# A nanobody against ClpS 1, one round at a time

The starting design is a nanobody that sits across strands and a helix end of the ATP-dependent Clp protease adapter protein ClpS 1 from Rhodopseudomonas palustris. Every structure and binding effect described here is inferred by computation, not observed experimentally.

Target: MSNIDLKPKTKAKAKIKVERPKLHKVILVNDDYTPREFVVSVLKGEFRMTEDQATKVMLTAHQRGVCVVGVFTKDVAETKATRATDAGRAKGYPLLFTTEPEE

Starting design: EVQLVESGGGLVQPGGSLTLSCAASGFALIVFALAWYRQAPGKKRELVAGIRKDGKTKYMDSVKGRFTISRDNAKNSVYLQMNSLRAEDTAVYYCARFPPKVPFSKWKVTSWGQGTLVTVSS

In silico complex, binder last:
């Protein structure tokens, strides 16, 4: 019985490195014009926060100027940030959600 | 990856001028406040100048009138124009990112650059 595993192999061993998608933060940017209740409503609706969570995020953004809302894959983060920003635009508000890579 | 990359450091004579640049990547500069810090040998890292999201600036007393911080949001870059340089300005200069409303304390920095060396020597 021949053992084919003992034959010399000249092919380079392919290293398949499975690169997991980098996660991205979604960041709420504070502004002085979007009503607080509207910010809370967007956080609850788009990011599935409770009222208590959404209020804390809104207040943190007010105090610091920004607050991380959540972490997602790149495409999901960008979609959620765009949808949340567009919700404000539809009402004439300058509401802004941005993304950046999580390290 | 969030990155800040400083450049423009070098050797300059007293009274000379130098422009430092900080190129940001991985985030939109317009969302944040930025500052320059410096650290001389054997000294603690100290704030040199900061610039807010709205363009308001802050300077340490010893550099007022000599240094100018500016931002170019389209190029995603921050600059420090240094004029009338003195030996005491010799240090590694670091670019730093802050949340927009947080005071310019080194303990509140969210991202640092690697630094660029400025040497002022005759």
């Amino acid at each position: 019985m021949s053992n084919i595993d003992l034959k010399p192999k000249t092919k380079a061993k392919a290293k398949i490195k499975v690169e997991r998608p980098k996660l991205h933060k979604v960041i709420l940017v504070n502004d002085d014009y979007t009503p607080r209740e509207f910010v809370v409503s967007v956080l609850k609706g788009e990011f599935r926060m409770t009222e208590d969570q959404a209020t804390k995020v809104m207040l943190t953004a007010h105090q610091r100027g920004v607050c991380v809302v959540g972490v997602f894959t790149k495409d999901v983060a960008e979609t959620k940030a765009t949808r949340a920003t567009d919700a404000g635009r539809a009402k004439g508000y300058p509401l802004l959600f941005t993304t950046e890579p999580e390290e | 990856e969030v990155q800040l990359v400083e450049s423009g450091g070098g050797l300059v004579q007293p009274g000379g001028s130098l422009t430092l640049s900080c190129a940001a990547s991985g985030f939109a500069l317009i969302v944040f406040a930025l500052a320059w810090y410096r650290q001389a040998p054997g000294k603690k890292r100290e704030l040199v100048a900061g610039i807010r999201k709205d363009g308001k600036t802050k300077y340490m007393d010893s550099v007022k009138g000599r240094f100018t911080i500016s931002r170019d949001n389209a190029k995603n870059s921050v600059y420090l124009q240094m004029n009338s340089l003195r030996a005491e300005d010799t240090a590694v200069y670091y670019c730093a990112r802050f949340p927009p409303k947080v005071p310019f304390s080194k303990w509140k920095v969210t991202s640092w650059g690697q630094g660029t060396l400025v040497t002022v020597s005759s």

Numbering is sequential along each chain and follows no antibody scheme. In the binder's CDR3, Pro99 through Val102 lie against target residues His62 to Val66, and Lys108 is near target Arg64. On the strands, target Glu100 forms a salt bridge with binder Arg97 and touches framework Val2, while target Val29 meets Val31 of CDR1.

## Round 1: V102A

Val102 in CDR3 rests against target Arg64. Trimmed to alanine, the variant scores below the starting design, which remains the current lead. Its placement is uncertain, but the two missing methyl groups probably provide useful cover for the arginine's aliphatic stem.

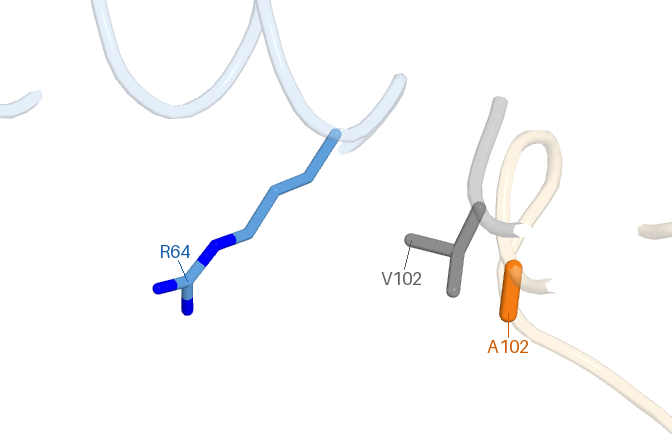
V102A beside target Arg64, with the old side chain gray, the new one orange and target residues blue. Here and below, any dashes link polar atoms that lie close in one sampled model; the description keeps to bonds found in a majority of the models.

## Round 2: K101Y

Binder Lys101 hydrogen-bonds to the backbone of target His62, pairs main chains with Arg64, and lies along Gln63 to Gly65. Tyrosine here is predicted to destabilize the complex. No reliable arrangement emerges. Helix ends often expose carbonyl oxygens, which a flexible amine may serve better than a rigid phenol.

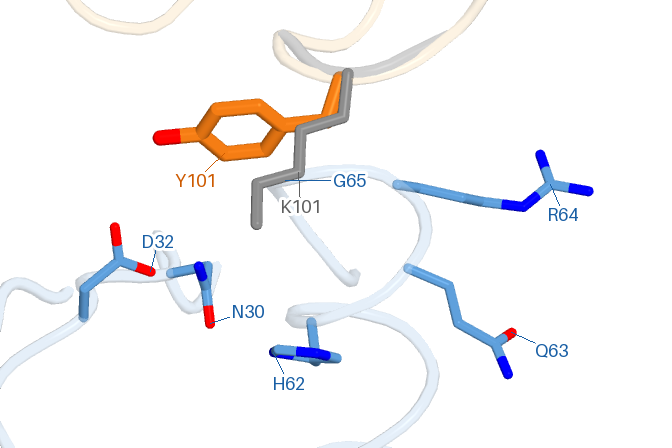
K101Y laid onto the current lead's pose, near target His62 to Gly65.

## Round 3: K53H

Lys53 in CDR2 only grazes target Val29 and Asn30. The histidine variant scores far below the current lead and cannot be placed with confidence. Lysine's reach or charge may matter, but such light contacts do not explain so large a loss.

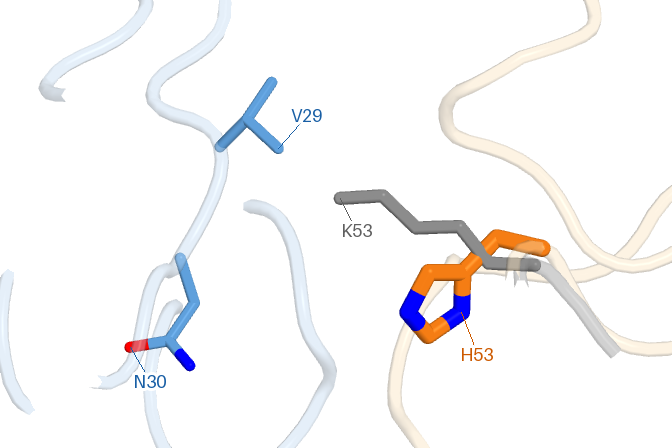
K53H superimposed on the current lead's pose, beside target Val29 and Asn30.

## Round 4: K101H/W107D

Two CDR3 residues change together: Lys101, which bonds to the target's His62 backbone, and Trp107, which has no consistent partner. The pair is predicted to destabilize the complex greatly, and the binding geometry is unresolved. Histidine may be too short to replace lysine, although the two effects cannot be separated here.

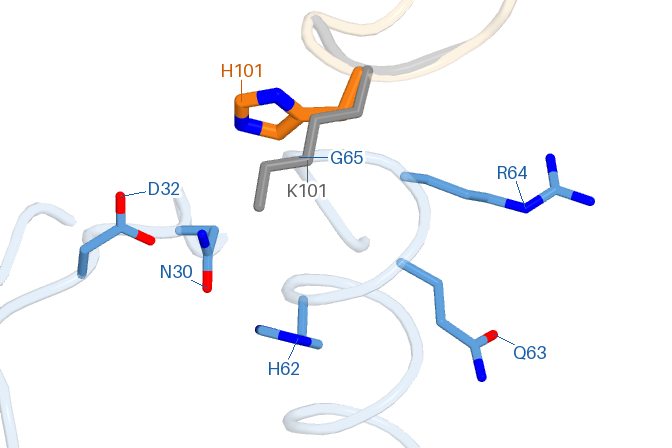
K101H overlaid on the current lead's pose, with target His62 to Gly65.

## Round 5: K101W

Tryptophan now replaces binder Lys101 alone, against target His62 to Gly65. This design scores far below the current lead. There is no dependable model of its contacts, but a bulky, uncharged indole seems a poor match for a site occupied by a slender, amine-tipped chain.

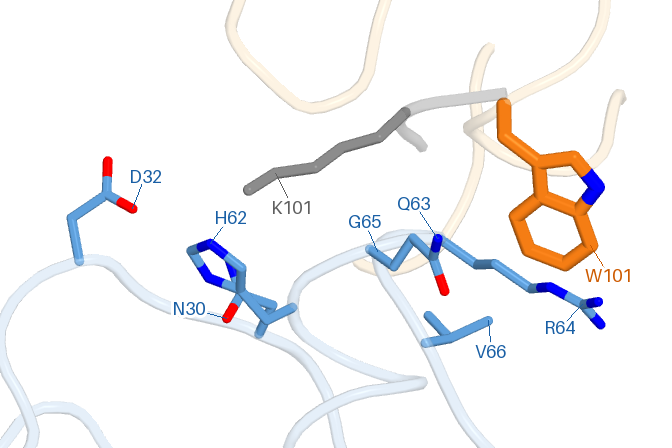
K101W among target Asn30, Asp32 and His62 to Val66.

## Round 6: F27H

In CDR1, Phe27 brushes target Glu100. A large destabilization is predicted with histidine, and the binder's position becomes unclear. Phenylalanine here often supports the fold of CDR1, so a smaller, polar ring might loosen the loop.

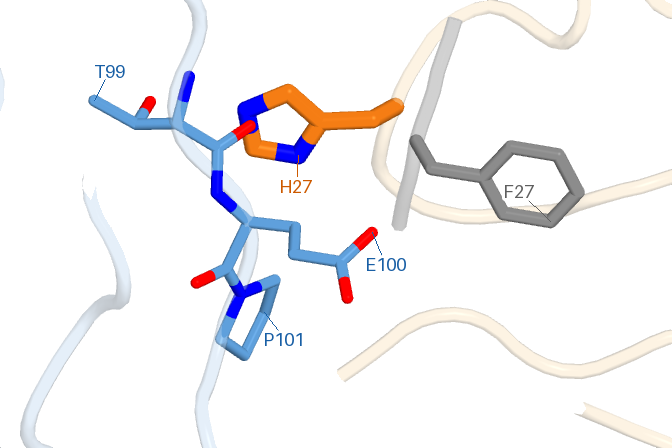
F27H laid onto the current lead's pose, near target Thr99, Glu100 and Pro101.

## Round 7: K101I

Isoleucine takes the place of binder Lys101, the residue that hydrogen-bonds to target His62 and Arg64. The result scores below the current lead, without a well-defined pose. Isoleucine offers hydrocarbon but no side-chain donor, and all four replacements are consistent with a preference for lysine's long, charged arm.

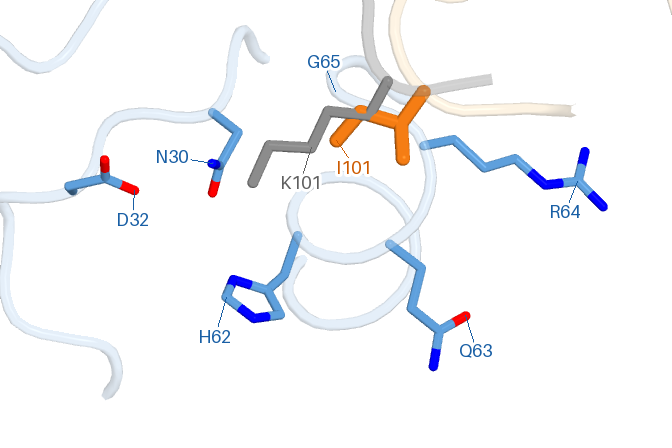
K101I with target Asn30, Asp32 and His62 to Gly65.

## Round 8: F98L

Phe98 lies in CDR3 but makes no sustained contact with the target. With leucine, the design scores level with the current lead, and the change is not kept. Leucine finds no target partner either, suggesting that either hydrophobic residue will serve.

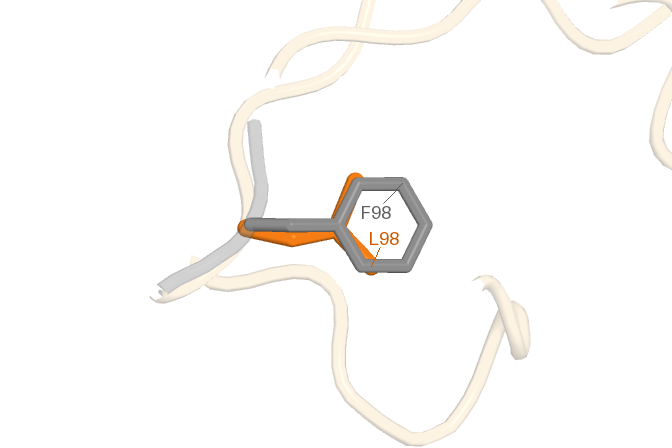
F98L, with no target residue close enough to draw.

## Round 9: L29F

Binder Leu29, in CDR1, has no regular partner on the target. The phenylalanine variant scores far above the starting design and becomes the current lead. Phe29 also stays off the target, but the pose shifts: binder Phe27 now settles against target Glu100, and binder Ala28 against target Thr98. The larger ring probably acts indirectly, shaping CDR1 so that its neighbors meet the strand.

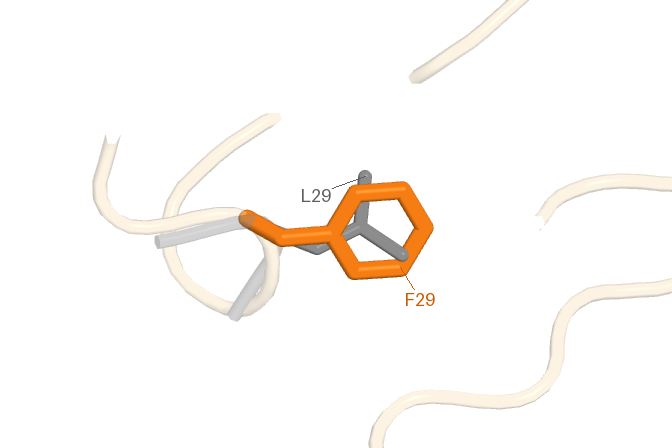
L29F, with no target residue within drawing range.

## Round 10: P99A

In the shifted pose, Pro99 of CDR3 only skims target Arg64 and Val66. Alanine is predicted to destabilize the complex severely, leaving no trustworthy placement. The proline ring may matter mainly as a backbone restraint that presents binder Pro100 and Lys101 to the target.

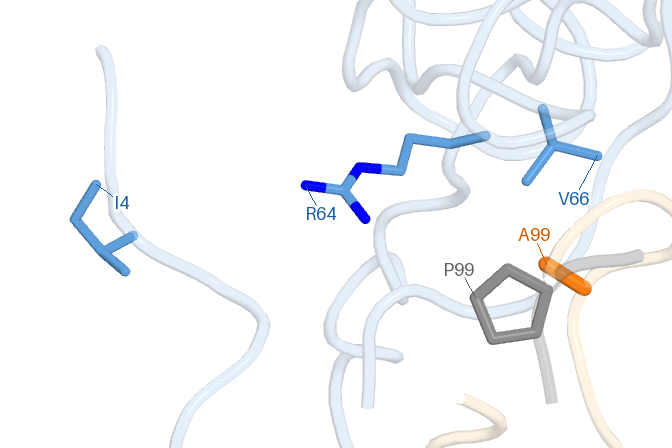
P99A near target Ile4, Arg64 and Val66.

## Round 11: F32Y

Phe32 in CDR1 makes glancing contact with target Val66 and Glu100. Adding a hydroxyl is predicted to stabilize the complex, and the change is carried forward. Tyr32 sits more firmly against target Val66. An aromatic ring with a polar tip plausibly suits this border between hydrophobic and charged surface, though no new hydrogen bond is evident.

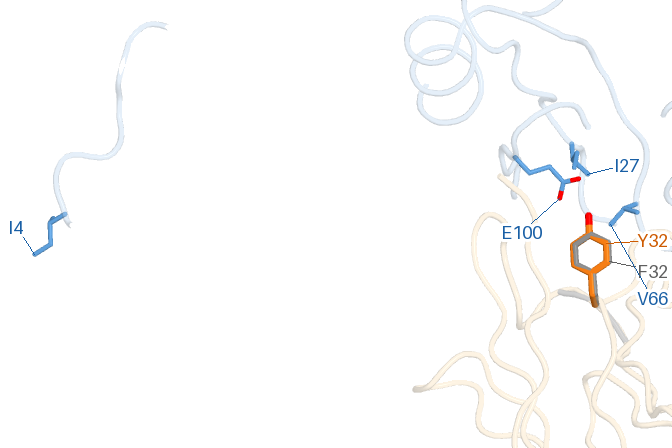
F32Y with target Ile4, Ile27, Val66 and Glu100.

## Round 12: Y32N

Binder Tyr32, leaning on target Val66, becomes asparagine. The variant scores far below the current lead, and its docking is ambiguous. A short amide presumably cannot cover the valine as a ring does, so polarity alone seems insufficient.

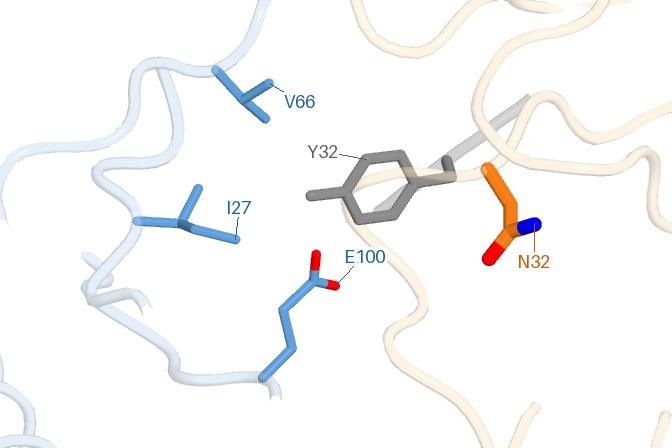
Y32N beside target Ile27, Val66 and Glu100.

## Round 13: G26N/F27L

In CDR1, Gly26 lightly touches target Glu100 and Pro101, while Phe27 presses on that same glutamate. Together, the changes are predicted to destabilize the complex sharply, and no clear pose results. Loss of the phenyl ring would fit round 6, but the asparagine could also be responsible.

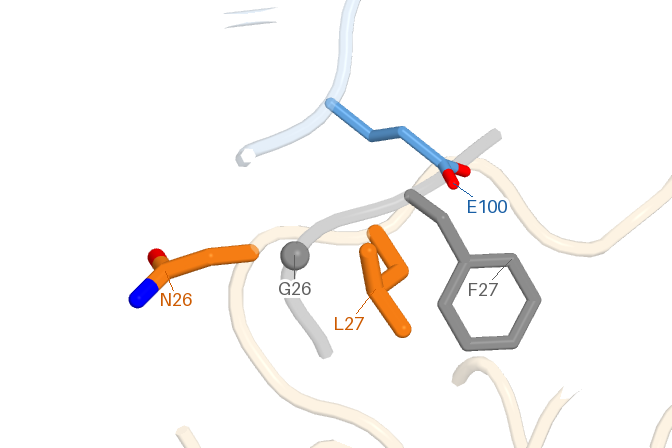
G26N/F27L superimposed on the current lead's pose, beside target Glu100.

## Round 14: G26Q/Y32F

Binder Gly26, at the fringe of target Glu100 and Pro101, becomes glutamine, while Tyr32, on target Val66, reverts to phenylalanine. The combination scores about the same as the current lead, which stays. Gln26 lies against target Pro101, whereas Phe32 only grazes target Ile27, Val66 and Glu100. Given round 11, a gain from glutamine may offset the loss of tyrosine.

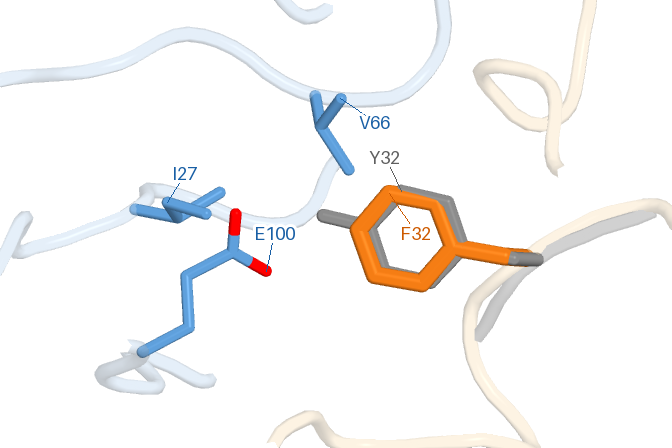
Y32F with target Ile27, Val66 and Glu100.

## Round 15: I30R/W107D

Neither Ile30 in CDR1 nor Trp107 in CDR3 consistently touches the target. The double variant scores above the current lead and replaces it. Arg30 just reaches target Leu96, and Asp107 has no steady partner, so the contacts explain little and neither change can take the credit alone. Asp107 is tolerated here, which points toward K101H as the likelier problem in round 4.

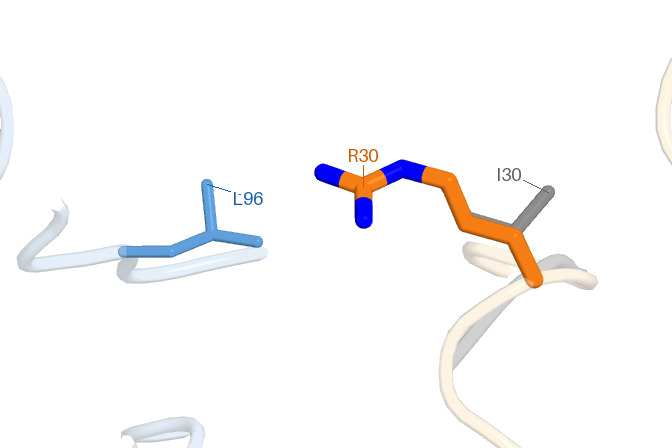
I30R near target Leu96.

## Round 16: K108E

Lys108 in CDR3 holds its positive charge near target Arg64. Glutamate is predicted to stabilize the complex, and it joins the current lead. Glu108 forms a salt bridge with the arginine, while binder Lys101 loses its contact with target Gln63. Turning repulsion into attraction probably outweighs that loss.

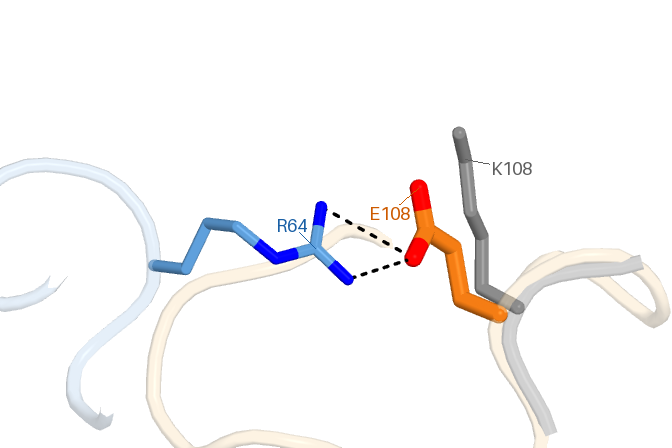
K108E beside target Arg64.

## The best design and what the target wants

The best design of the series carries L29F/I30R/F32Y/W107D/K108E. It scores far above the start, and its interface is predicted with confidence.

Final design: EVQLVESGGGLVQPGGSLTLSCAASGFAFRVYALAWYRQAPGKKRELVAGIRKDGKTKYMDSVKGRFTISRDNAKNSVYLQMNSLRAEDTAVYYCARFPPKVPFSKDEVTSWGQGTLVTVSS

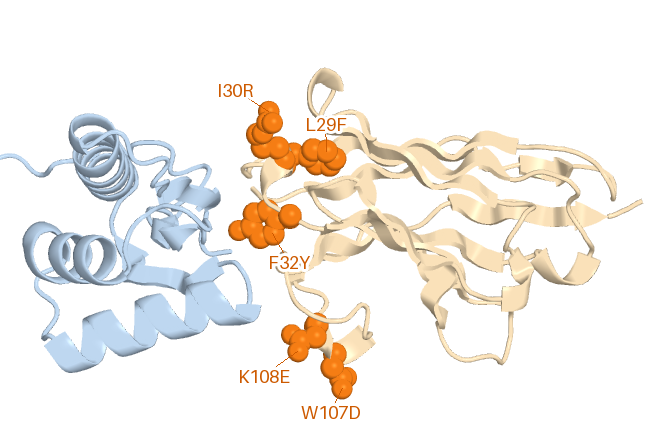
The final complex, with the target pale blue, the binder pale orange and the side chains that differ from the start as orange spheres.

Around the target's helix end, the predictions favor a restrained CDR3 with complementary charges. That means proline at binder position 99, Pro100 against target Gly65 and Val66, and Lys101 bonding to the backbone of target His62 and Arg64. Target Arg64 is best met by valine at binder position 102 and an acid at 108.

Along the strands, they favor an aromatic CDR1: Phe27 on target Glu100, Tyr32 on target Val66, and Phe29 apparently shaping the loop so that Ala28 reaches target Thr98. Binder Val2, Val31 and the salt-bridging Arg97 also carry the modelled interface, though they are never varied. Binder Arg30 and Asp107 are supported only as a pair.

The predictions argue against rings or a branched hydrophobe at binder position 101, histidine in place of Lys53, smaller side chains at 27, 32, 99 or 102, and a positive charge at 108. They also favor care with residues that hardly meet the target, since several of the largest effects arise there.